# Shaping a minibinder for a DUF4145 domain

An arginine surrounded by glutamates is the most distinctive residue of this largely helical site, which belongs to a DUF4145 domain-containing protein from Pirellulaceae. All structures and binding outcomes here are computational predictions, not measurements.

Target sequence: MSVERIRQRFEQLANDAMPIRGSKNLVRGGQMFADRNVVDSALLTKWQTSVETLLASVFGESSPTTVRFGVECKRSHFEDFERQEAVLLSAKEQFEGGFLFDVRNLVHASVFSDELEQAEHFLESNYKVPAAVIAGTVLETTLRELCEQHPETTVGKADTMISDIAKQGMVNKMMVDQLRAWMKIRNSAAHGKPDEFAESDVARMIQGIRDFVTWHMT

Starting minibinder, 89 residues: MTELERLEARAAELQAQRSQLVSRLAAVLARLERQVREDPDAGVGGYSAEAEALIERIDDIEDALSTVMRQRAENKQDQQLARVAEALQ

The two are predicted to dock like this:
Amino acid sequence: MSVERIRQRFEQLANDAMPIRGSKNLVRGGQMFADRNVVDSALLTKWQTSVETLLASVFGESSPTTVRFGVECKRSHFEDFERQEAVLLSAKEQFEGGFLFDVRNLVHASVFSDELEQAEHFLESNYKVPAAVIAGTVLETTLRELCEQHPETTVGKADTMISDIAKQGMVNKMMVDQLRAWMKIRNSAAHGKPDEFAESDVARMIQGIRDFVTWHMT
Amino acid sequence: MTELERLEARAAELQAQRSQLVSRLAAVLARLERQVREDPDAGVGGYSAEAEALIERIDDIEDALSTVMRQRAENKQDQQLARVAEALQ
Repeated sequence: MSVERIRQRFEQLANDAMPIRGSKNLVRGGQMFADRNVVDSALLTKWQTSVETLLASVFGESSPTTVRFGVECKRSHFEDFERQEAVLLSAKEQFEGGFLFDVRNLVHASVFSDELEQAEHFLESNYKVPAAVIAGTVLETTLRELCEQHPETTVGKADTMISDIAKQGMVNKMMVDQLRAWMKIRNSAAHGKPDEFAESDVARMIQGIRDFVTWHMT
Repeated sequence: MTELERLEARAAELQAQRSQLVSRLAAVLARLERQVREDPDAGVGGYSAEAEALIERIDDIEDALSTVMRQRAENKQDQQLARVAEALQ
């Protein structure tokens, strides 16, 4: 099921709760029991089945969200329905927040893969300077995206972003040194200092940045 | 259109412009590297000036991106605080 179809299913099922809510009516308990509000049992059963199926398919049968909804599926009492509706709305918010993040990361990783392939092509044609510039630009964009996703870091210049990422424990000291070395190669290439690095340095840079992007953006 | 949607559209536009300039810079640098390789005594001033101009434009776009991304992060935080405030009413 596509992301858009999942989003549409959440909207549909949230809207389908309205006729159920509108079916609220008082049932007298008679001699032995308290009066209680109930909802239309046929509408409720259809809705519950559809919601359980959606939650299991999106979050898994064993997820806290799916399990919580199932615990509330007992009777046609209005209060049970209200708790179930709250679980559905909470799940919708979790899906929208989490899935939007995942889709954005996948789009960015695809764009970076194409640019890194271009850098490899330049390097294979003996053009280490443009290869280093493209690869270093991919790294800097990756650092910006990481900083935007982590509130204790600040999007800015590469050196500052690397320091912020290190302070948050997102990379170890060996990776910090590597990130700074790659940015130095990019800067040397962009400012016409090709003698400061070799083709083999750029080959390792491209592969290392590919690994870094894959680890942090997938 | 919400402010968040406007900021997201602006960030996407700036990212596209940056990608175009990076591709152009790579092409210029490849021509420069080839020219130096084929005639090491020839001047490269015209190509070097074009590369420097592209780098400056890329830097300007990256500064604008940093500003928009910071504004986007602040807008998301403000929306979160508003949701908490509504839940407390």

Each round changes the incumbent, the best binder design so far, and is compared with it.

## Along the binder's first helix

Round 1 tries A27->S + E33->Q + D41->E, and the variant is expected to be a weaker binder. It adds a hydroxyl and removes a charge in helix 1, and lengthens an acidic loop residue. Neither it nor the starting design can be placed reliably on the target, so contacts cannot explain the result.

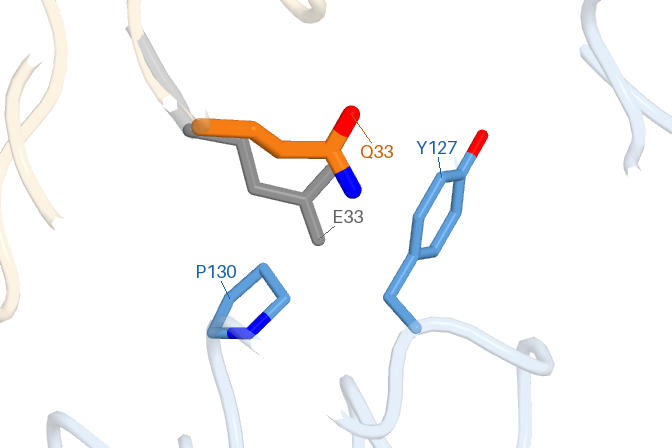
E33->Q near target Y127 and P130, with the old side chain gray, the new one orange and target residues blue. The close-ups each come from a single predicted structure, whose polar contacts are dashed; a bond that most other predictions lack is treated as absent in the text.

Round 2 makes E33->P, also expected to give a weaker binder. Proline lacks the backbone NH that a helix uses for hydrogen bonding, which may matter, but there is no dependable complex to check.

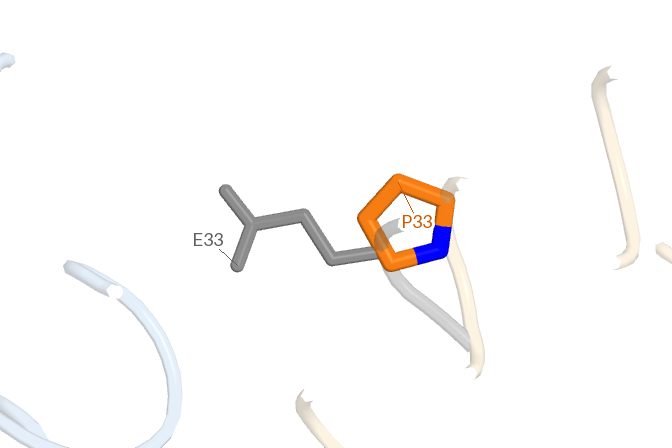
E33->P, with no target residue near enough to draw.

With E33->L in round 3, the variant is again expected to be a weaker binder. Leucine suits helices, so helix disruption is unlikely to explain every loss here. Removing the glutamate is the common thread, though the placement remains uncertain.

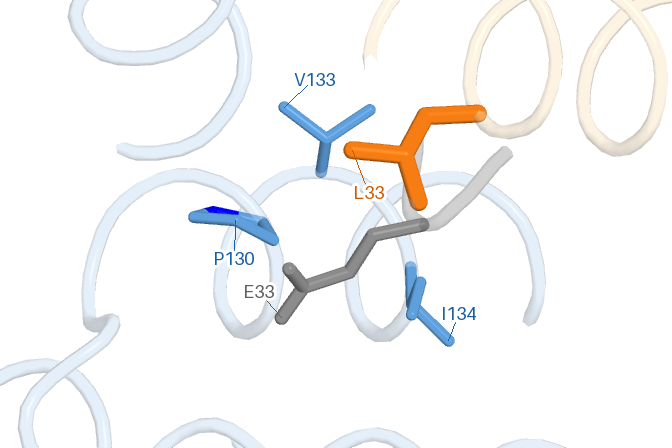
E33->L with target P130, V133 and I134.

Round 4 combines Q15->S + E33->A + E62->Y and is expected to yield a weaker binder. Two side chains shrink in helix 1 and an acid becomes aromatic in helix 2, without producing a clear binding mode.

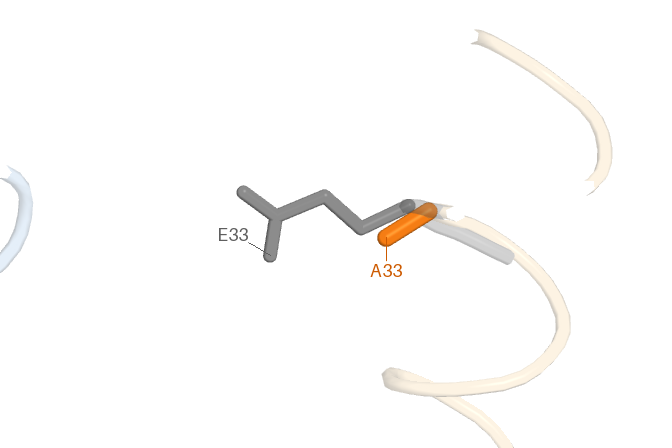
E33->A, with no target residue in drawing range.

R18->A, in round 5, is expected to make a weaker binder. A long positive side chain in helix 1 becomes a methyl group, but without a trustworthy pose no lost partner can be identified.

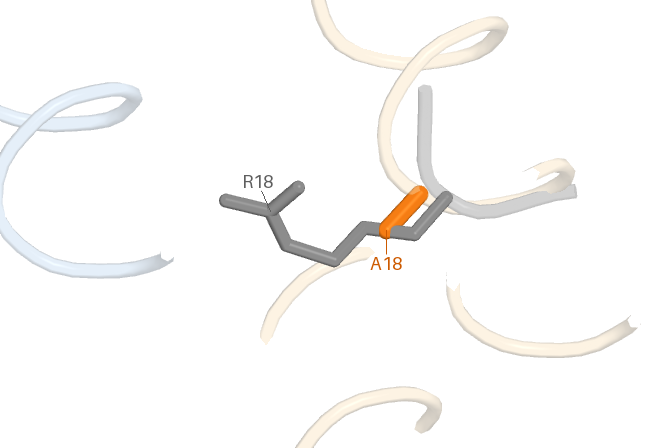
R18->A, with no target neighbor close enough to show.

Round 6 brings R18->W + E62->M + M69->I, and a weaker binder is expected. Two charged side chains become hydrophobic, yet the added nonpolar surface does not settle the binder onto the target.

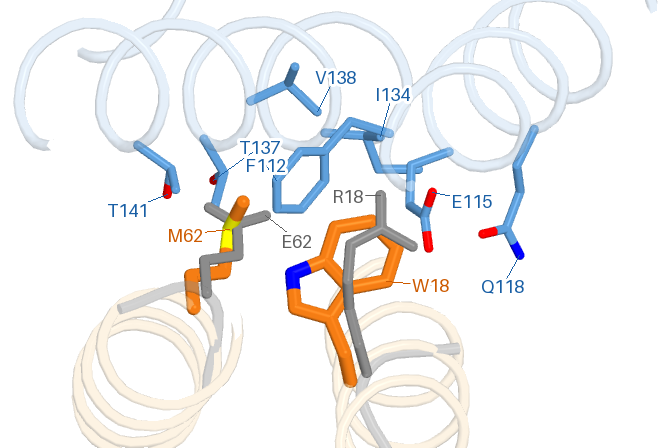
R18->W and E62->M among target residues including F112, E115, I134 and T137.

In round 7, the Q15->R variant is expected to be a weaker binder. Helix 1 gains a positive charge, but the docking is too uncertain to assign it a salt bridge.

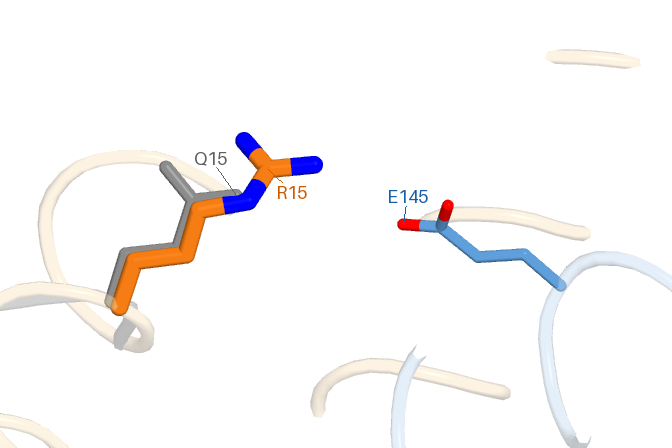
Q15->R with target E145.

Round 8 tests A26->L, for another design expected to be a weaker binder. The larger hydrophobic side chain in helix 1 finds no reliable seat, leaving the cause open.

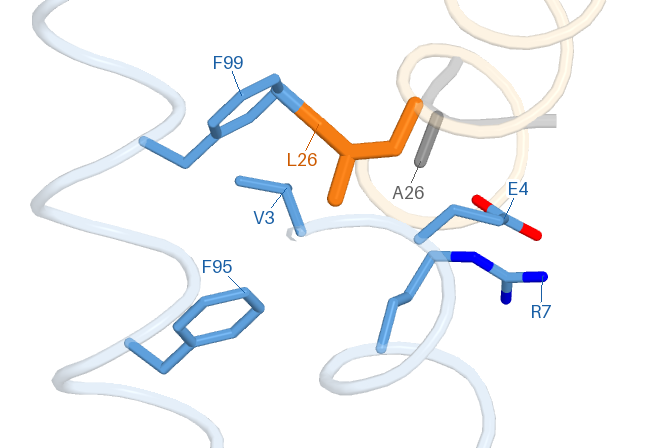
A26->L with target V3, E4, R7, F95 and F99.

A30->P follows in round 9 and is likewise expected to give a weaker binder. Proline may kink helix 1, although the pose is again unresolved. The starting design remains the incumbent.

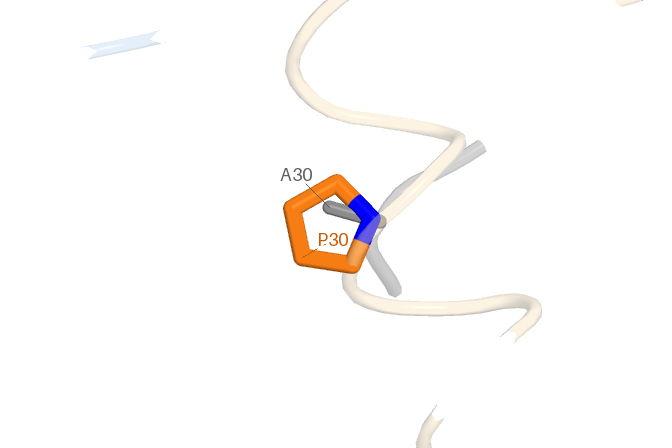
A30->P, with no target residue close enough to appear.

## The target helix ending at H191

Round 10 makes I55->Y, and the result is expected to be a stronger binder. The complex now has a well-defined pose. From helix 2, the tyrosine rests against target A190 and H191 and hydrogen bonds to target R186. Its ring and hydroxyl plausibly provide an anchor that isoleucine does not, and this variant becomes the incumbent.

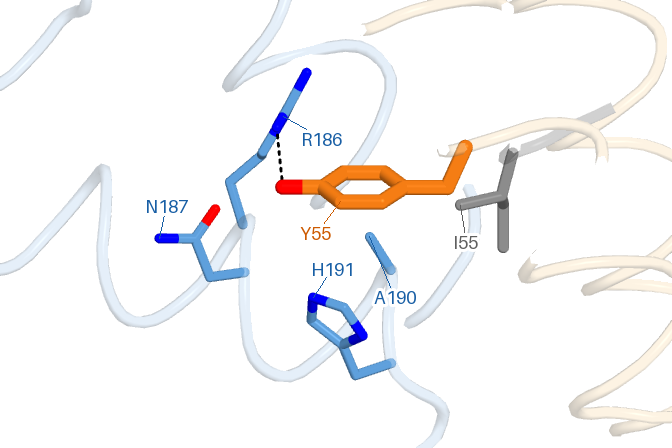
I55->Y with target R186, N187, A190 and H191.

## The charged patch around target R144

Round 11 tries R18->S + E62->Y + M69->W, which is expected to produce a much weaker binder. In the incumbent, binder R18 forms a salt bridge with target E140 and a hydrogen bond with target T141, while binder E62 pairs with target R144 and R186. Each also lies near like charge. Binder M69 lies against target R144, E148 and V155.

The variant loses its defined pose and is dropped. Broken charge pairs and crowding by the new rings are both plausible causes, but the three changes cannot be separated.

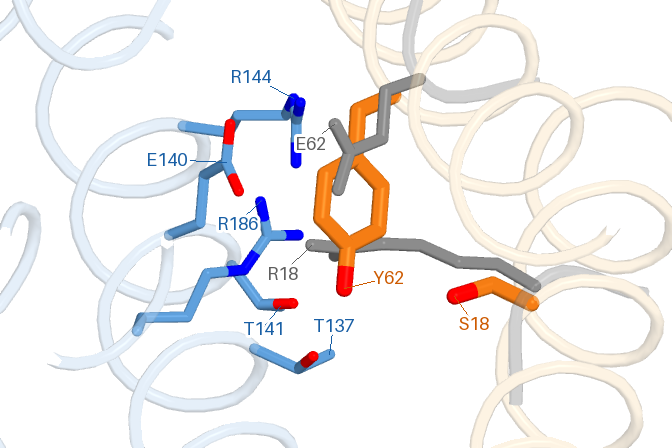
E62->Y and R18->S with target T137, E140, T141, R144 and R186.

## The target loop at N126 and Y127

R34->E, in round 12, is expected to give a stronger binder. The old helix 1 arginine both hydrogen bonds to target Y127 and leans against it, whereas glutamate keeps only a hydrogen bond. Elsewhere, binder R18 loses its salt bridge to target E140, moves clear of target R186 and meets target T137, from which binder V22 eases away. Reduced repulsion may help, but these mixed shifts do not clearly explain the gain. E34 is carried forward.

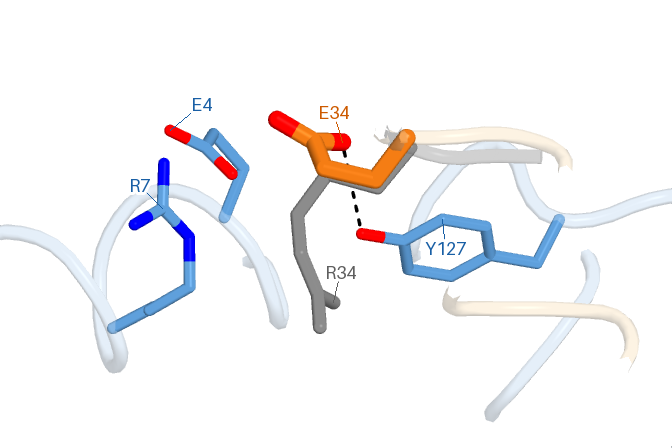
R34->E with target E4, R7 and Y127.

Round 13 combines R37->E + E52->L + E62->M, and a much weaker binder is expected. Beforehand, binder R37 hydrogen bonds to the backbone of target N126 and lies against that residue and target Y127. Binder E62 contacts target R144, while binder E52 has no consistent partner. Afterwards, no reliable pose remains. Glutamate cannot replace arginine as a hydrogen bond donor, and methionine removes a charge beside target R144, so either could contribute. The incumbent stays.

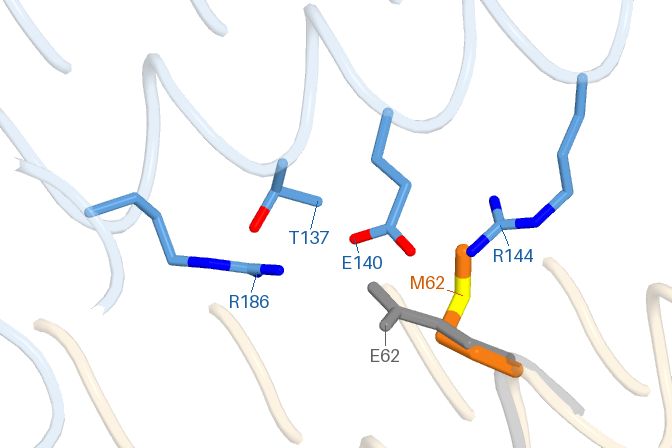
E62->M with target T137, E140, R144 and R186.

## The surface around target I134

For round 14, S19->V + V22->M + R72->W is expected to make a much weaker binder. Binder S19 only grazes target E115, and its replacement only grazes target V111. Binder M22 presses against target E115, I134 and T137, where valine merely brushes the latter two. In helix 2, binder R72 has a salt bridge to target E148, but tryptophan finds no steady partner.

The pose also moves, bringing binder E62 onto target T141. The lost salt bridge or the displacement may outweigh the new contacts, and none of these changes is kept.

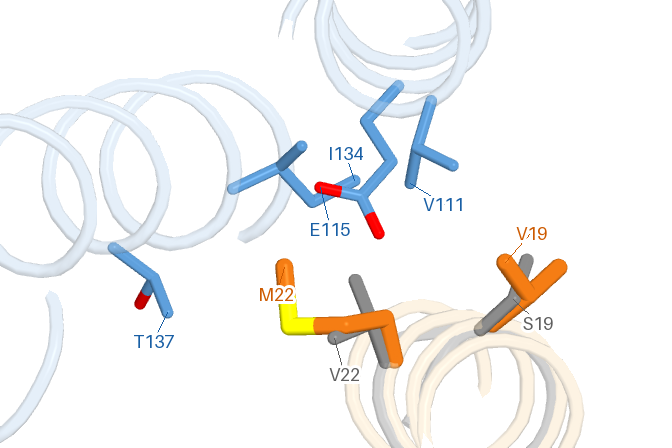
V22->M and S19->V with target V111, E115, I134 and T137.

Round 15 makes A26->V alone, and this too is expected to be a much weaker binder. Both side chains sit against target F122 and I134, but the binder shifts. Its R18, M69 and R70 lose contact with target T137, V155 and T154, respectively. In this background, the extra bulk may lever distant parts of the interface apart. The incumbent is unchanged.

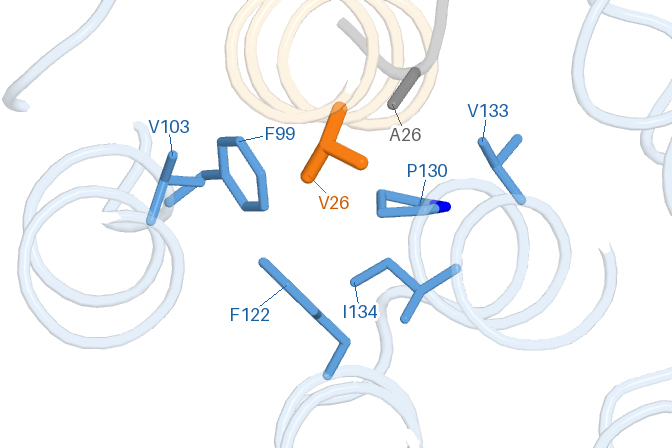
A26->V with target residues including F122, P130, V133 and I134.

## The binder's second helix opposite target A190

Round 16 tries A26->V + A51->R + Q77->R, and the combination is expected to be a stronger binder. V26 keeps alanine's contacts with target F122 and I134. Binder A51 has no regular partner, but R51 reaches target H191 and hydrogen bonds to the backbone of target A190. Binder position 77 only skims target P151, before and after.

Comparison with round 15 shows that the two arginines together more than offset the valine. The contacts point toward R51, though no variant isolates it. All three changes enter the incumbent.

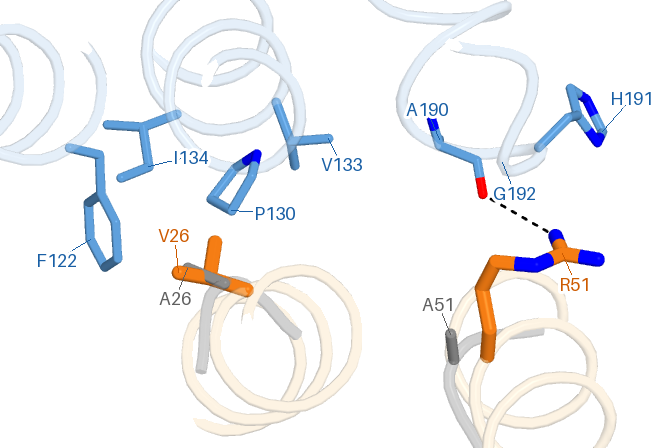
A26->V and A51->R with target residues including F122, I134, A190 and H191.

In round 17, Y55->L + I61->V + K76->R is expected to give a stronger binder. Leucine preserves the contact with target A190 and H191. The incumbent's tyrosine already lacks its earlier hydrogen bond to target R186, so its hydroxyl may be dispensable. Binder position 61 has no lasting target contact either way, while R76 gains a salt bridge to target E148 that lysine does not make.

Meanwhile, binder R18 regains its salt bridge to target E140, binder R51 loses its hydrogen bond to target A190, and binder E62 gives up its packing and salt bridge with target R144. The gain belongs to the three changes jointly, and all are kept.

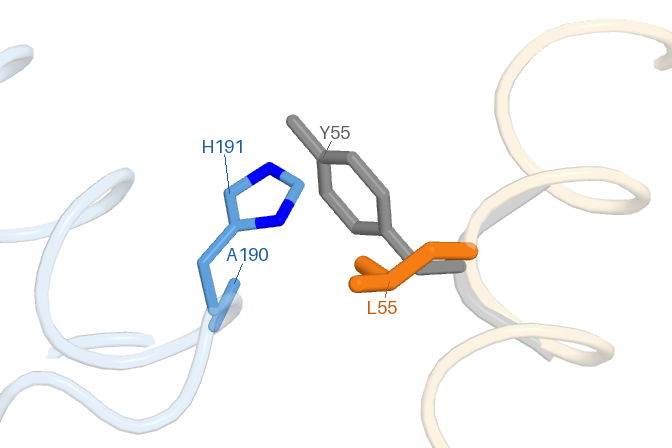
Y55->L with target A190 and H191.

## The interface as a whole

The round 17 design is the best overall. It has a confidently modelled interface and is expected to be a much stronger binder than the start, from which it differs by A26->V + R34->E + A51->R + I55->L + I61->V + K76->R + Q77->R.

Final sequence: MTELERLEARAAELQAQRSQLVSRLVAVLARLEEQVREDPDAGVGGYSAEREALLERIDDVEDALSTVMRQRAENRRDQQLARVAEALQ

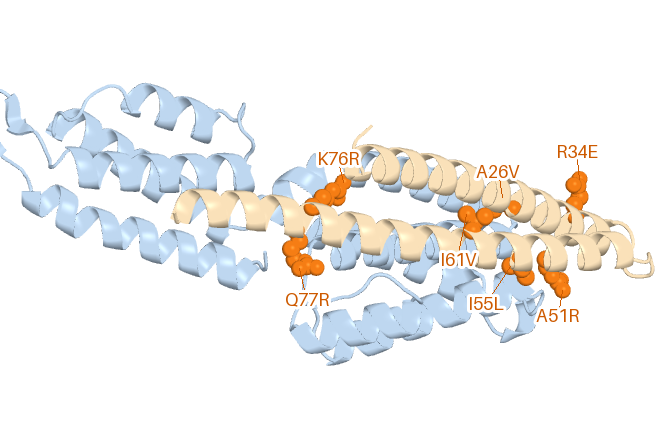
The whole final complex, with the target pale blue, the binder pale orange and side chains that differ from the start as orange spheres.

On binder helix 1, the predictions favor a strip of modest hydrophobic side chains: V22 against target T137, V26 against target F122 and I134, L29 against target V129, P130 and V133, and A30 against target Y127. Arginines bracket the strip, with R18 reaching target E140 and T141, and R37 the backbone of target N126.

On helix 2, they favor leucine or tyrosine at 55 against target A190 and H191, with arginine nearby at 51. Further along, binder E62, S66 and M69 gather around target R144, binder D63 pairs with target K157, and binder R72 and R76 both pair with target E148. Some of these roles rest on the modelled structure alone, since positions such as 29, 63 and 66 are never varied.

The predictions disfavor proline in helix 1 and extra bulk at 26 on its own. Every variant replacing binder R18, E33, R37, E62 or R72 also fares worse, although often alongside other changes or without a reliable pose. The favored binder keeps those charged residues around a compact hydrophobic contact surface.